The nanobody in this study covers a mixed surface of helices and loops, where neighboring phenylalanines sit among aspartates, a histidine and a threonine. That surface belongs to a colicin immunity protein/pyocin immunity protein from Micromonosporaceae. All structures and binding effects described here are computed, not measured.

Target sequence: MDVGDDTKGRALELVRLLRDPRLPDSETDSLLVELVRITRCPHVSDLMFFRDPSLSDQEVVEQALSYRPFT

Starting nanobody: QVQLVESGGGLVQAGGSLRLSCAASGYSISSYNMGWYRQAPGKERELVAGILSSGSITYYADSVKGRFTISRDNAKNTVYLQMNSLKPEDTAVYYCAAIDARNLNKRYWGQGTQVTVSS

Each step makes one or two swaps in the incumbent, the best design so far. The swaps fall in the nanobody's binding loops, CDR1, CDR2 and CDR3, and residues are numbered sequentially along each chain.

## Step 1: Positions 57 and 107

The first step changes isoleucine 57 to proline and arginine 107 to lysine. In CDR2, Ile57 rests against the target's Thr28 and Leu32. In CDR3, Arg107 lies against target Asp52 and hydrogen-bonds to the backbone of target Arg51.

Predicted affinity falls sharply, and no reliable bound arrangement emerges. Proline may distort CDR2, or the shorter lysine may miss arginine's hydrogen bond.

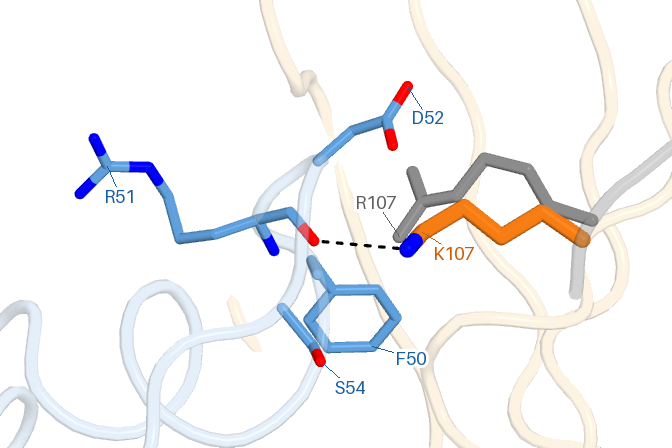
Arginine 107 to lysine near target Phe50, Arg51, Asp52 and Ser54, with the old side chain gray, the new one orange and target residues blue. In every panel, a dashed line is a polar contact in that particular model; the text follows the consensus of the predictions, so the two can differ.

## Step 2: Positions 33 and 34

CDR1 takes two swaps, asparagine 33 to tryptophan and methionine 34 to valine. Both original residues graze target Phe50, and Asn33 also brushes target Phe49.

The pair is predicted to weaken binding, and the nanobody's placement becomes uncertain. Tryptophan may be too bulky, or valine may support the loop less well.

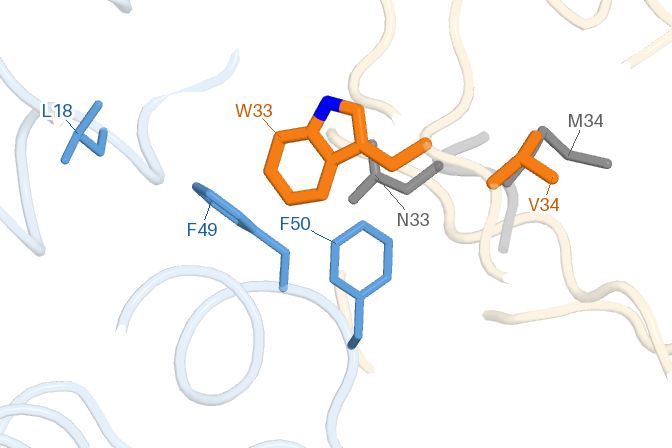
Asparagine 33 to tryptophan and methionine 34 to valine, near target Leu18, Phe49 and Phe50.

## Step 3: Position 51

A single swap takes isoleucine 51 to methionine, at a CDR2 position with only glancing contact to target Phe50.

Predicted affinity decreases. Methionine makes the same faint contact, but its neighbors change. The binder's Thr58 gains a backbone hydrogen bond to target Ser45, while Ile57 leaves target Thr28 and Leu32, and Tyr59 loses its hydrogen bond to target His43. Branched isoleucine may therefore help hold CDR2 in shape.

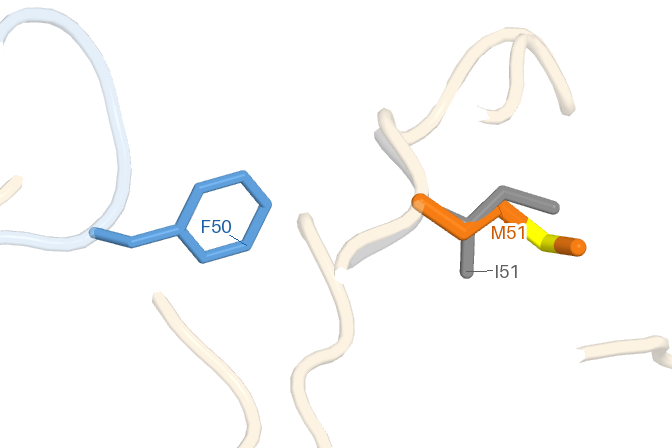
Isoleucine 51 to methionine beside target Phe50.

## Step 4: Positions 52 and 59

Next come leucine 52 to glutamate and tyrosine 59 to tryptophan, both in CDR2. Leu52 leans on target Phe49, while Tyr59 sits against target His43 and Asp46 and hydrogen-bonds to the histidine.

The variant comes out behind in the prediction. Glu52 still meets Phe49, now joined by binder Asn33 and Ile57, and Trp59 keeps the hydrogen bond and the Asp46 contact. In the binder's framework, however, Leu47 loses Asp46 and Asp62 loses its bond to His43. The larger ring may disturb these neighbors, or glutamate's charge may be costly beside a phenylalanine.

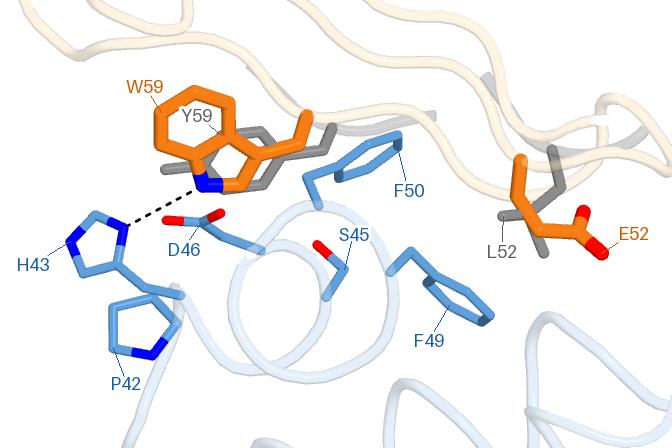
Tyrosine 59 to tryptophan and leucine 52 to glutamate, near target His43, Asp46, Phe49 and Phe50.

## Step 5: Positions 59 and 99

This step changes tyrosine 59 to phenylalanine, beside target His43, and isoleucine 99 to phenylalanine, where CDR3 presses on target Phe50.

Together they are predicted to diminish binding greatly, leaving no dependable complex. Phenylalanine lacks the hydroxyl that tyrosine offers His43, and at position 99 its ring may crowd the target.

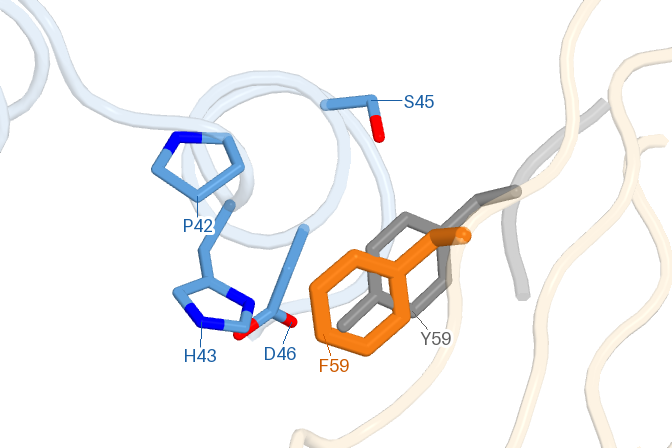
Tyrosine 59 to phenylalanine among target Pro42, His43, Ser45 and Asp46.

## Step 6: Positions 52 and 107

Swapping leucine 52 to arginine and arginine 107 to phenylalanine alters the contacts with target Phe49 and with the target's Arg51–Asp52 loop, respectively.

Predicted affinity falls, and the binding geometry is unresolved. Either swap could be responsible: one puts a charge against a nonpolar ring, and the other removes a hydrogen-bond donor and a positive charge next to an aspartate.

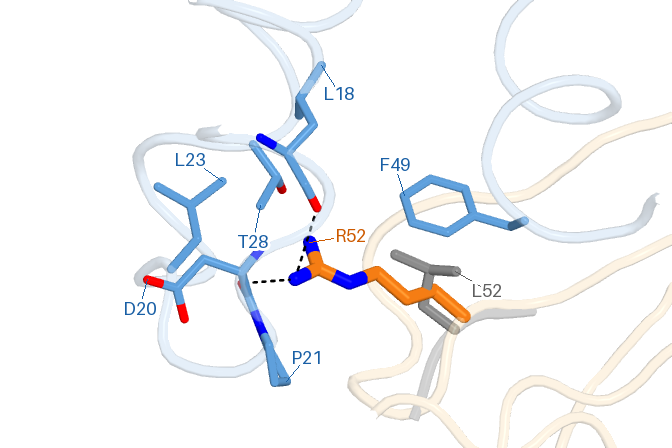
Leucine 52 to arginine near target Pro21, Leu23, Thr28 and Phe49.

## Step 7: Positions 55 and 102

Here the swaps are glycine 55 to lysine in CDR2 and arginine 102 to tyrosine in CDR3. Gly55 has no lasting target contact, and Arg102 only skims target Pro21.

The pair is predicted to strengthen binding and becomes the incumbent. Tyr102 and its neighbor Ala101 settle against Pro21, binder Tyr59 picks up target Ser45, and Lys55 just reaches target Asp25. Aromatic rings often stack well on proline, and lysine complements an acidic surface, so either swap may contribute.

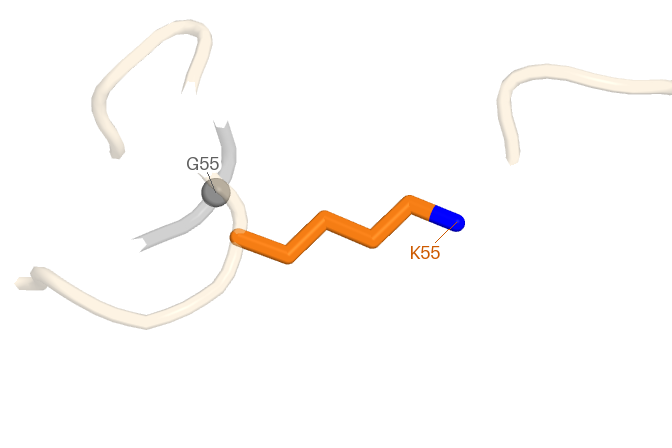
Glycine 55 to lysine, with no target residue close enough to be drawn.

## Step 8: Positions 52 and 56

Within CDR2, this step takes leucine 52 to tyrosine and serine 56 to proline. In the incumbent, Leu52 touches target Phe49 and Phe50, while Ser56 has no consistent partner.

Predicted affinity drops steeply, with no trustworthy complex to inspect. Tyrosine may overfill leucine's space, or proline may force an awkward turn.

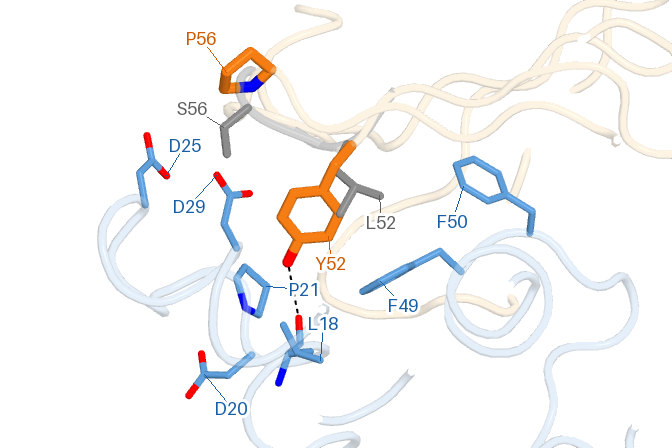
Leucine 52 to tyrosine and serine 56 to proline, near target Asp25, Asp29, Phe49 and Phe50.

## Step 9: Position 59

Changing tyrosine 59 to leucine tests this position alone. The tyrosine hydrogen-bonds to target His43 and lies along target Ser45 and Asp46.

The swap is predicted to weaken binding. Leucine keeps Ser45 and Asp46 and adds target Phe50, but its side chain cannot form a hydrogen bond. The extra nonpolar contact apparently does not make up for tyrosine's ring and hydroxyl.

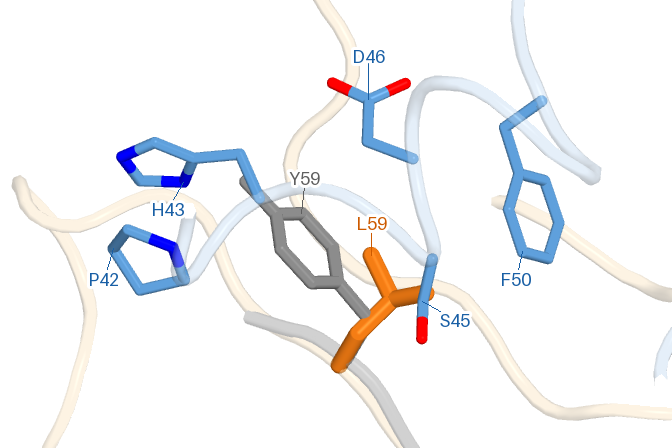
Tyrosine 59 to leucine among target His43, Ser45, Asp46 and Phe50.

## Step 10: Positions 99 and 101

CDR3 receives isoleucine 99 to phenylalanine and alanine 101 to tyrosine. The original residues rest on target Phe50 and Pro21, respectively.

This design comes out far behind in the prediction and has no well-defined docking position. Both swaps add bulk where smaller side chains already reach the target, which suggests crowding. Phe99 also appears in step 5, but in neither case alone.

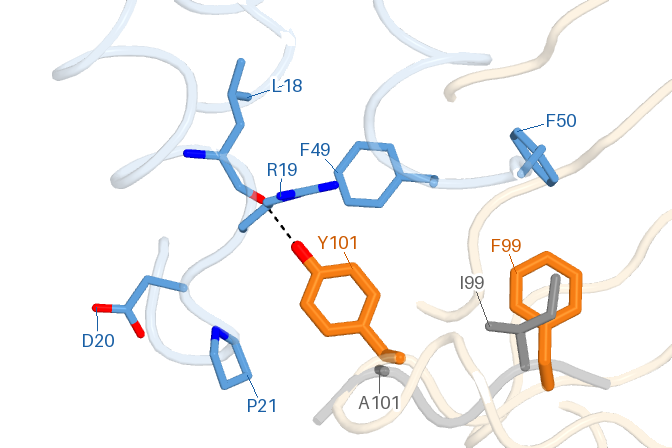
Alanine 101 to tyrosine and isoleucine 99 to phenylalanine, near target Pro21, Phe49 and Phe50.

## Step 11: Positions 53 and 54

Two CDR2 neighbors change, serine 53 to alanine and serine 54 to alanine. The first has no stable target contact, and the second brushes target Asp25.

Predicted affinity rises, and both swaps join the incumbent. Neither alanine stays in touch with the target, so their contacts do not explain the gain. An effect on the loop's preferred shape is possible.

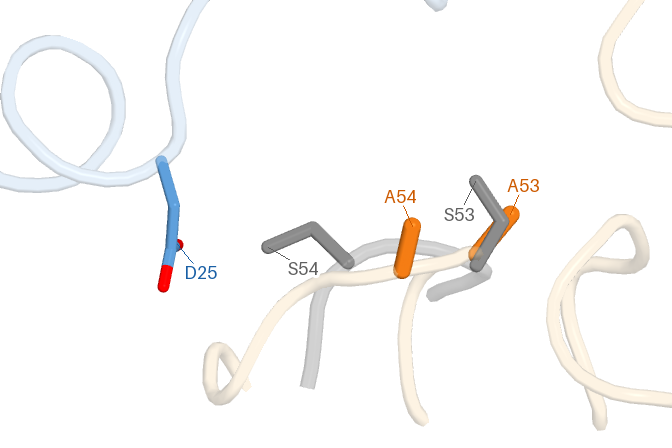
Binder serines 53 and 54 to alanine, near target Asp25.

## Step 12: Position 55

The swap is lysine 55 to serine. In the current incumbent, Lys55 stretches along target Asp25 and Thr28 and hydrogen-bonds to the backbone of target Leu23.

Predicted affinity decreases. Serine retains only the Thr28 contact, probably because it is too short to reach Leu23. It also offers Asp25 no opposite charge.

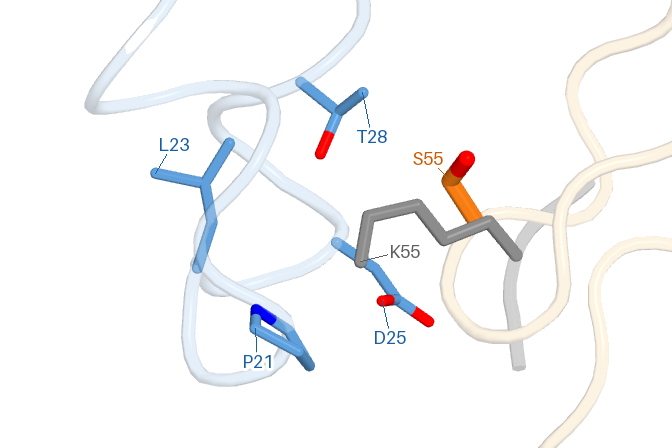
Lysine 55 to serine near target Pro21, Leu23, Asp25 and Thr28.

## Step 13: Position 59

This step changes tyrosine 59 to aspartate. The tyrosine lies against target His43, Ser45 and Asp46 and hydrogen-bonds to His43.

The change is predicted to diminish binding. Yet aspartate preserves those contacts and adds a hydrogen bond to the Asp46 backbone, although binder Ile57 loses touch with target Asp29. Repulsion from Asp46 is a plausible cost, and a hydrogen bond to His43 seems insufficient to replace tyrosine.

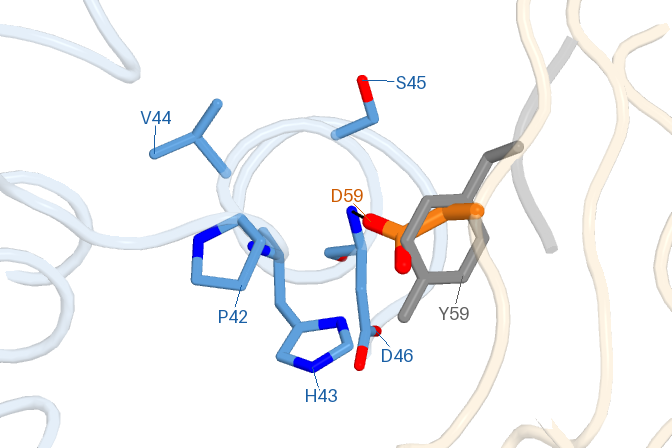
Tyrosine 59 to aspartate beside target residues Pro42 through Asp46.

## Step 14: Positions 35 and 59

Glycine 35 to arginine is paired with tyrosine 59 to isoleucine. Gly35, in CDR1, lightly touches target Phe50, while Tyr59 covers target His43, Ser45 and Asp46.

Predicted affinity falls a long way, and the nanobody cannot be placed reliably. Arginine may find no room where glycine fits, and isoleucine gives up both ring and hydroxyl.

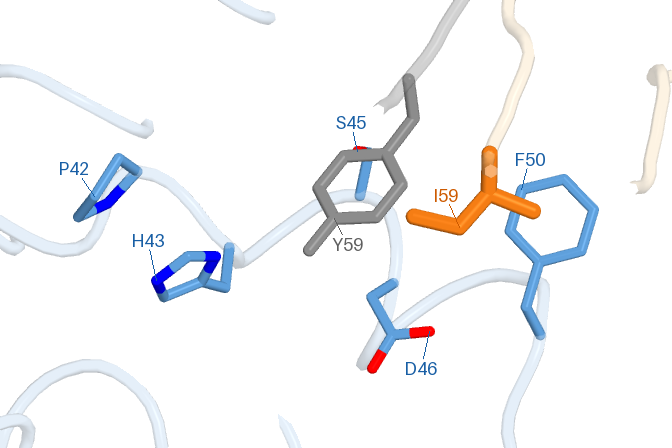
Tyrosine 59 to isoleucine near target His43, Ser45, Asp46 and Phe50.

## Step 15: Positions 33 and 55

The swaps are asparagine 33 to methionine and lysine 55 to asparagine. Asn33 now sits against target Phe50, and Lys55 engages target Leu23, Asp25 and Thr28.

The combination is predicted to weaken binding substantially. Met33 contacts both target Phe49 and Phe50, but Asn55 loses the Leu23 hydrogen bond and only grazes Asp25 and Thr28. Shortening lysine probably costs something, as in step 12, though methionine may share the blame.

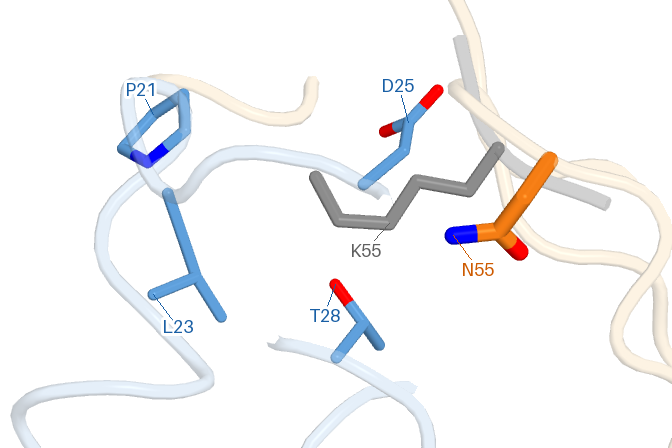
Lysine 55 to asparagine near target Pro21, Leu23, Asp25 and Thr28.

## Step 16: Position 57

A lone swap takes isoleucine 57 to threonine. The isoleucine presents a nonpolar surface to target Thr28 and Asp29.

This is predicted to boost binding, and the variant becomes the incumbent. Threonine keeps the Thr28 contact and hydrogen-bonds to Asp29, while the backbone of binder Ser56 gains a hydrogen bond to target Asp25. The likely advantage is a similar branched shape carrying a hydroxyl that suits the aspartate.

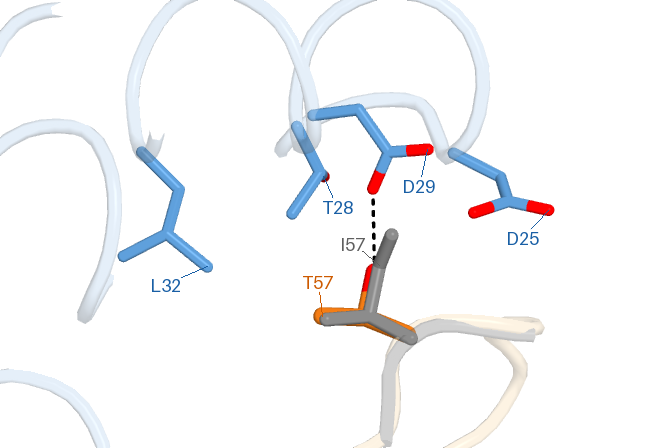
Isoleucine 57 to threonine among target Asp25, Thr28, Asp29 and Leu32.

## Step 17: Positions 33 and 52

This step combines asparagine 33 to aspartate with leucine 52 to valine. Both original residues contact target Phe50, and Leu52 also meets target Phe49.

Predicted affinity decreases sharply, without a convincing bound structure. Aspartate may be costly to bury against an aromatic ring, and the shorter valine may leave a gap.

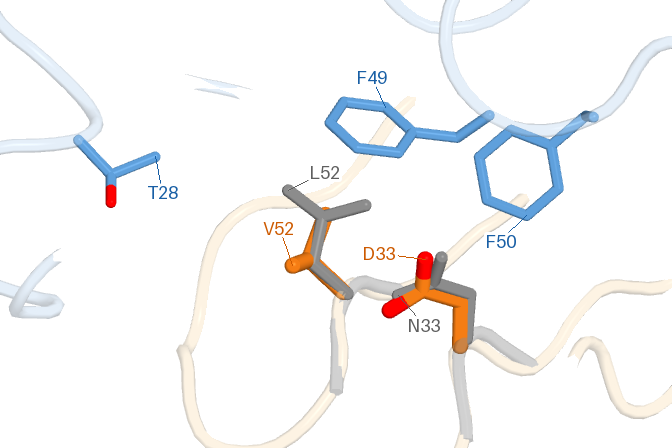
Asparagine 33 to aspartate and leucine 52 to valine, laid onto the earlier design's pose near target Thr28, Phe49 and Phe50.

## Step 18: Positions 50 and 57

CDR2 takes glycine 50 to proline and threonine 57 to valine. The glycine skims target Phe50, while the threonine touches target Thr28 and hydrogen-bonds to target Asp29.

The variant comes out far behind in the prediction, with its orientation on the target unclear. Valine lacks the hydroxyl for Asp29, and proline may disrupt the strand leading into the loop.

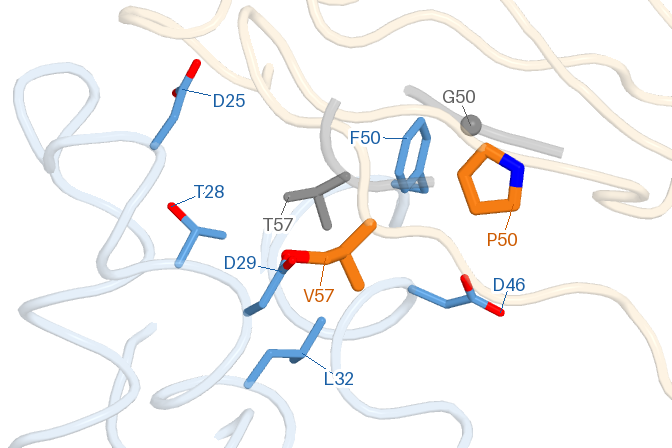
Threonine 57 to valine and glycine 50 to proline, near target Thr28, Asp29, Asp46 and Phe50.

## What this target wants

The best design is the incumbent from step 16, which comes out far ahead of the start in the prediction and has a confidently modelled interface. It carries Lys55 and Tyr102 from step 7, Ala53 and Ala54 from step 11, and Thr57.

Final nanobody: QVQLVESGGGLVQAGGSLRLSCAASGYSISSYNMGWYRQAPGKERELVAGILAAKSTTYYADSVKGRFTISRDNAKNTVYLQMNSLKPEDTAVYYCAAIDAYNLNKRYWGQGTQVTVSS

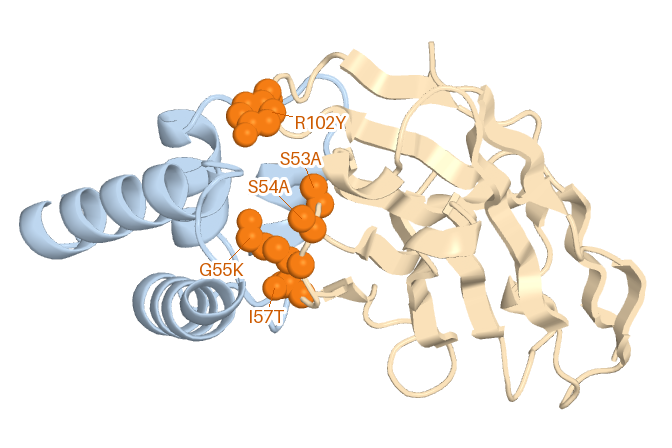
The whole final complex, with the target pale blue, the binder pale orange and side chains that differ from the start as orange spheres.

Around target Phe49 and Phe50, the predictions favor uncharged binder side chains of moderate size: Leu47, Leu52, Ile99 and Asn33. Hydrogen bonds surround this center, linking binder Tyr37 to the Phe50 backbone, Asp62 to target His43, Asn105 to target Ser54, and Arg107 to the backbone of target Arg51. None of these binder residues is swapped alone, so their individual importance remains an inference.

Single swaps give firmer guidance in CDR2. The predictions favor a long, positive lysine at 55 for target Leu23 and Asp25, a small hydroxyl-bearing threonine at 57 for target Asp29, and tyrosine's ring and hydroxyl at 59 for target His43 and Asp46, with isoleucine kept at 51. Paired swaps support alanines at 53 and 54 and a tyrosine at 102 against target Pro21.

The predictions argue against shortening Lys55 or placing a negative charge at 59. With less certainty about the individual swaps, they also disfavor extra bulk or charge around the target's phenylalanines and prolines in CDR2.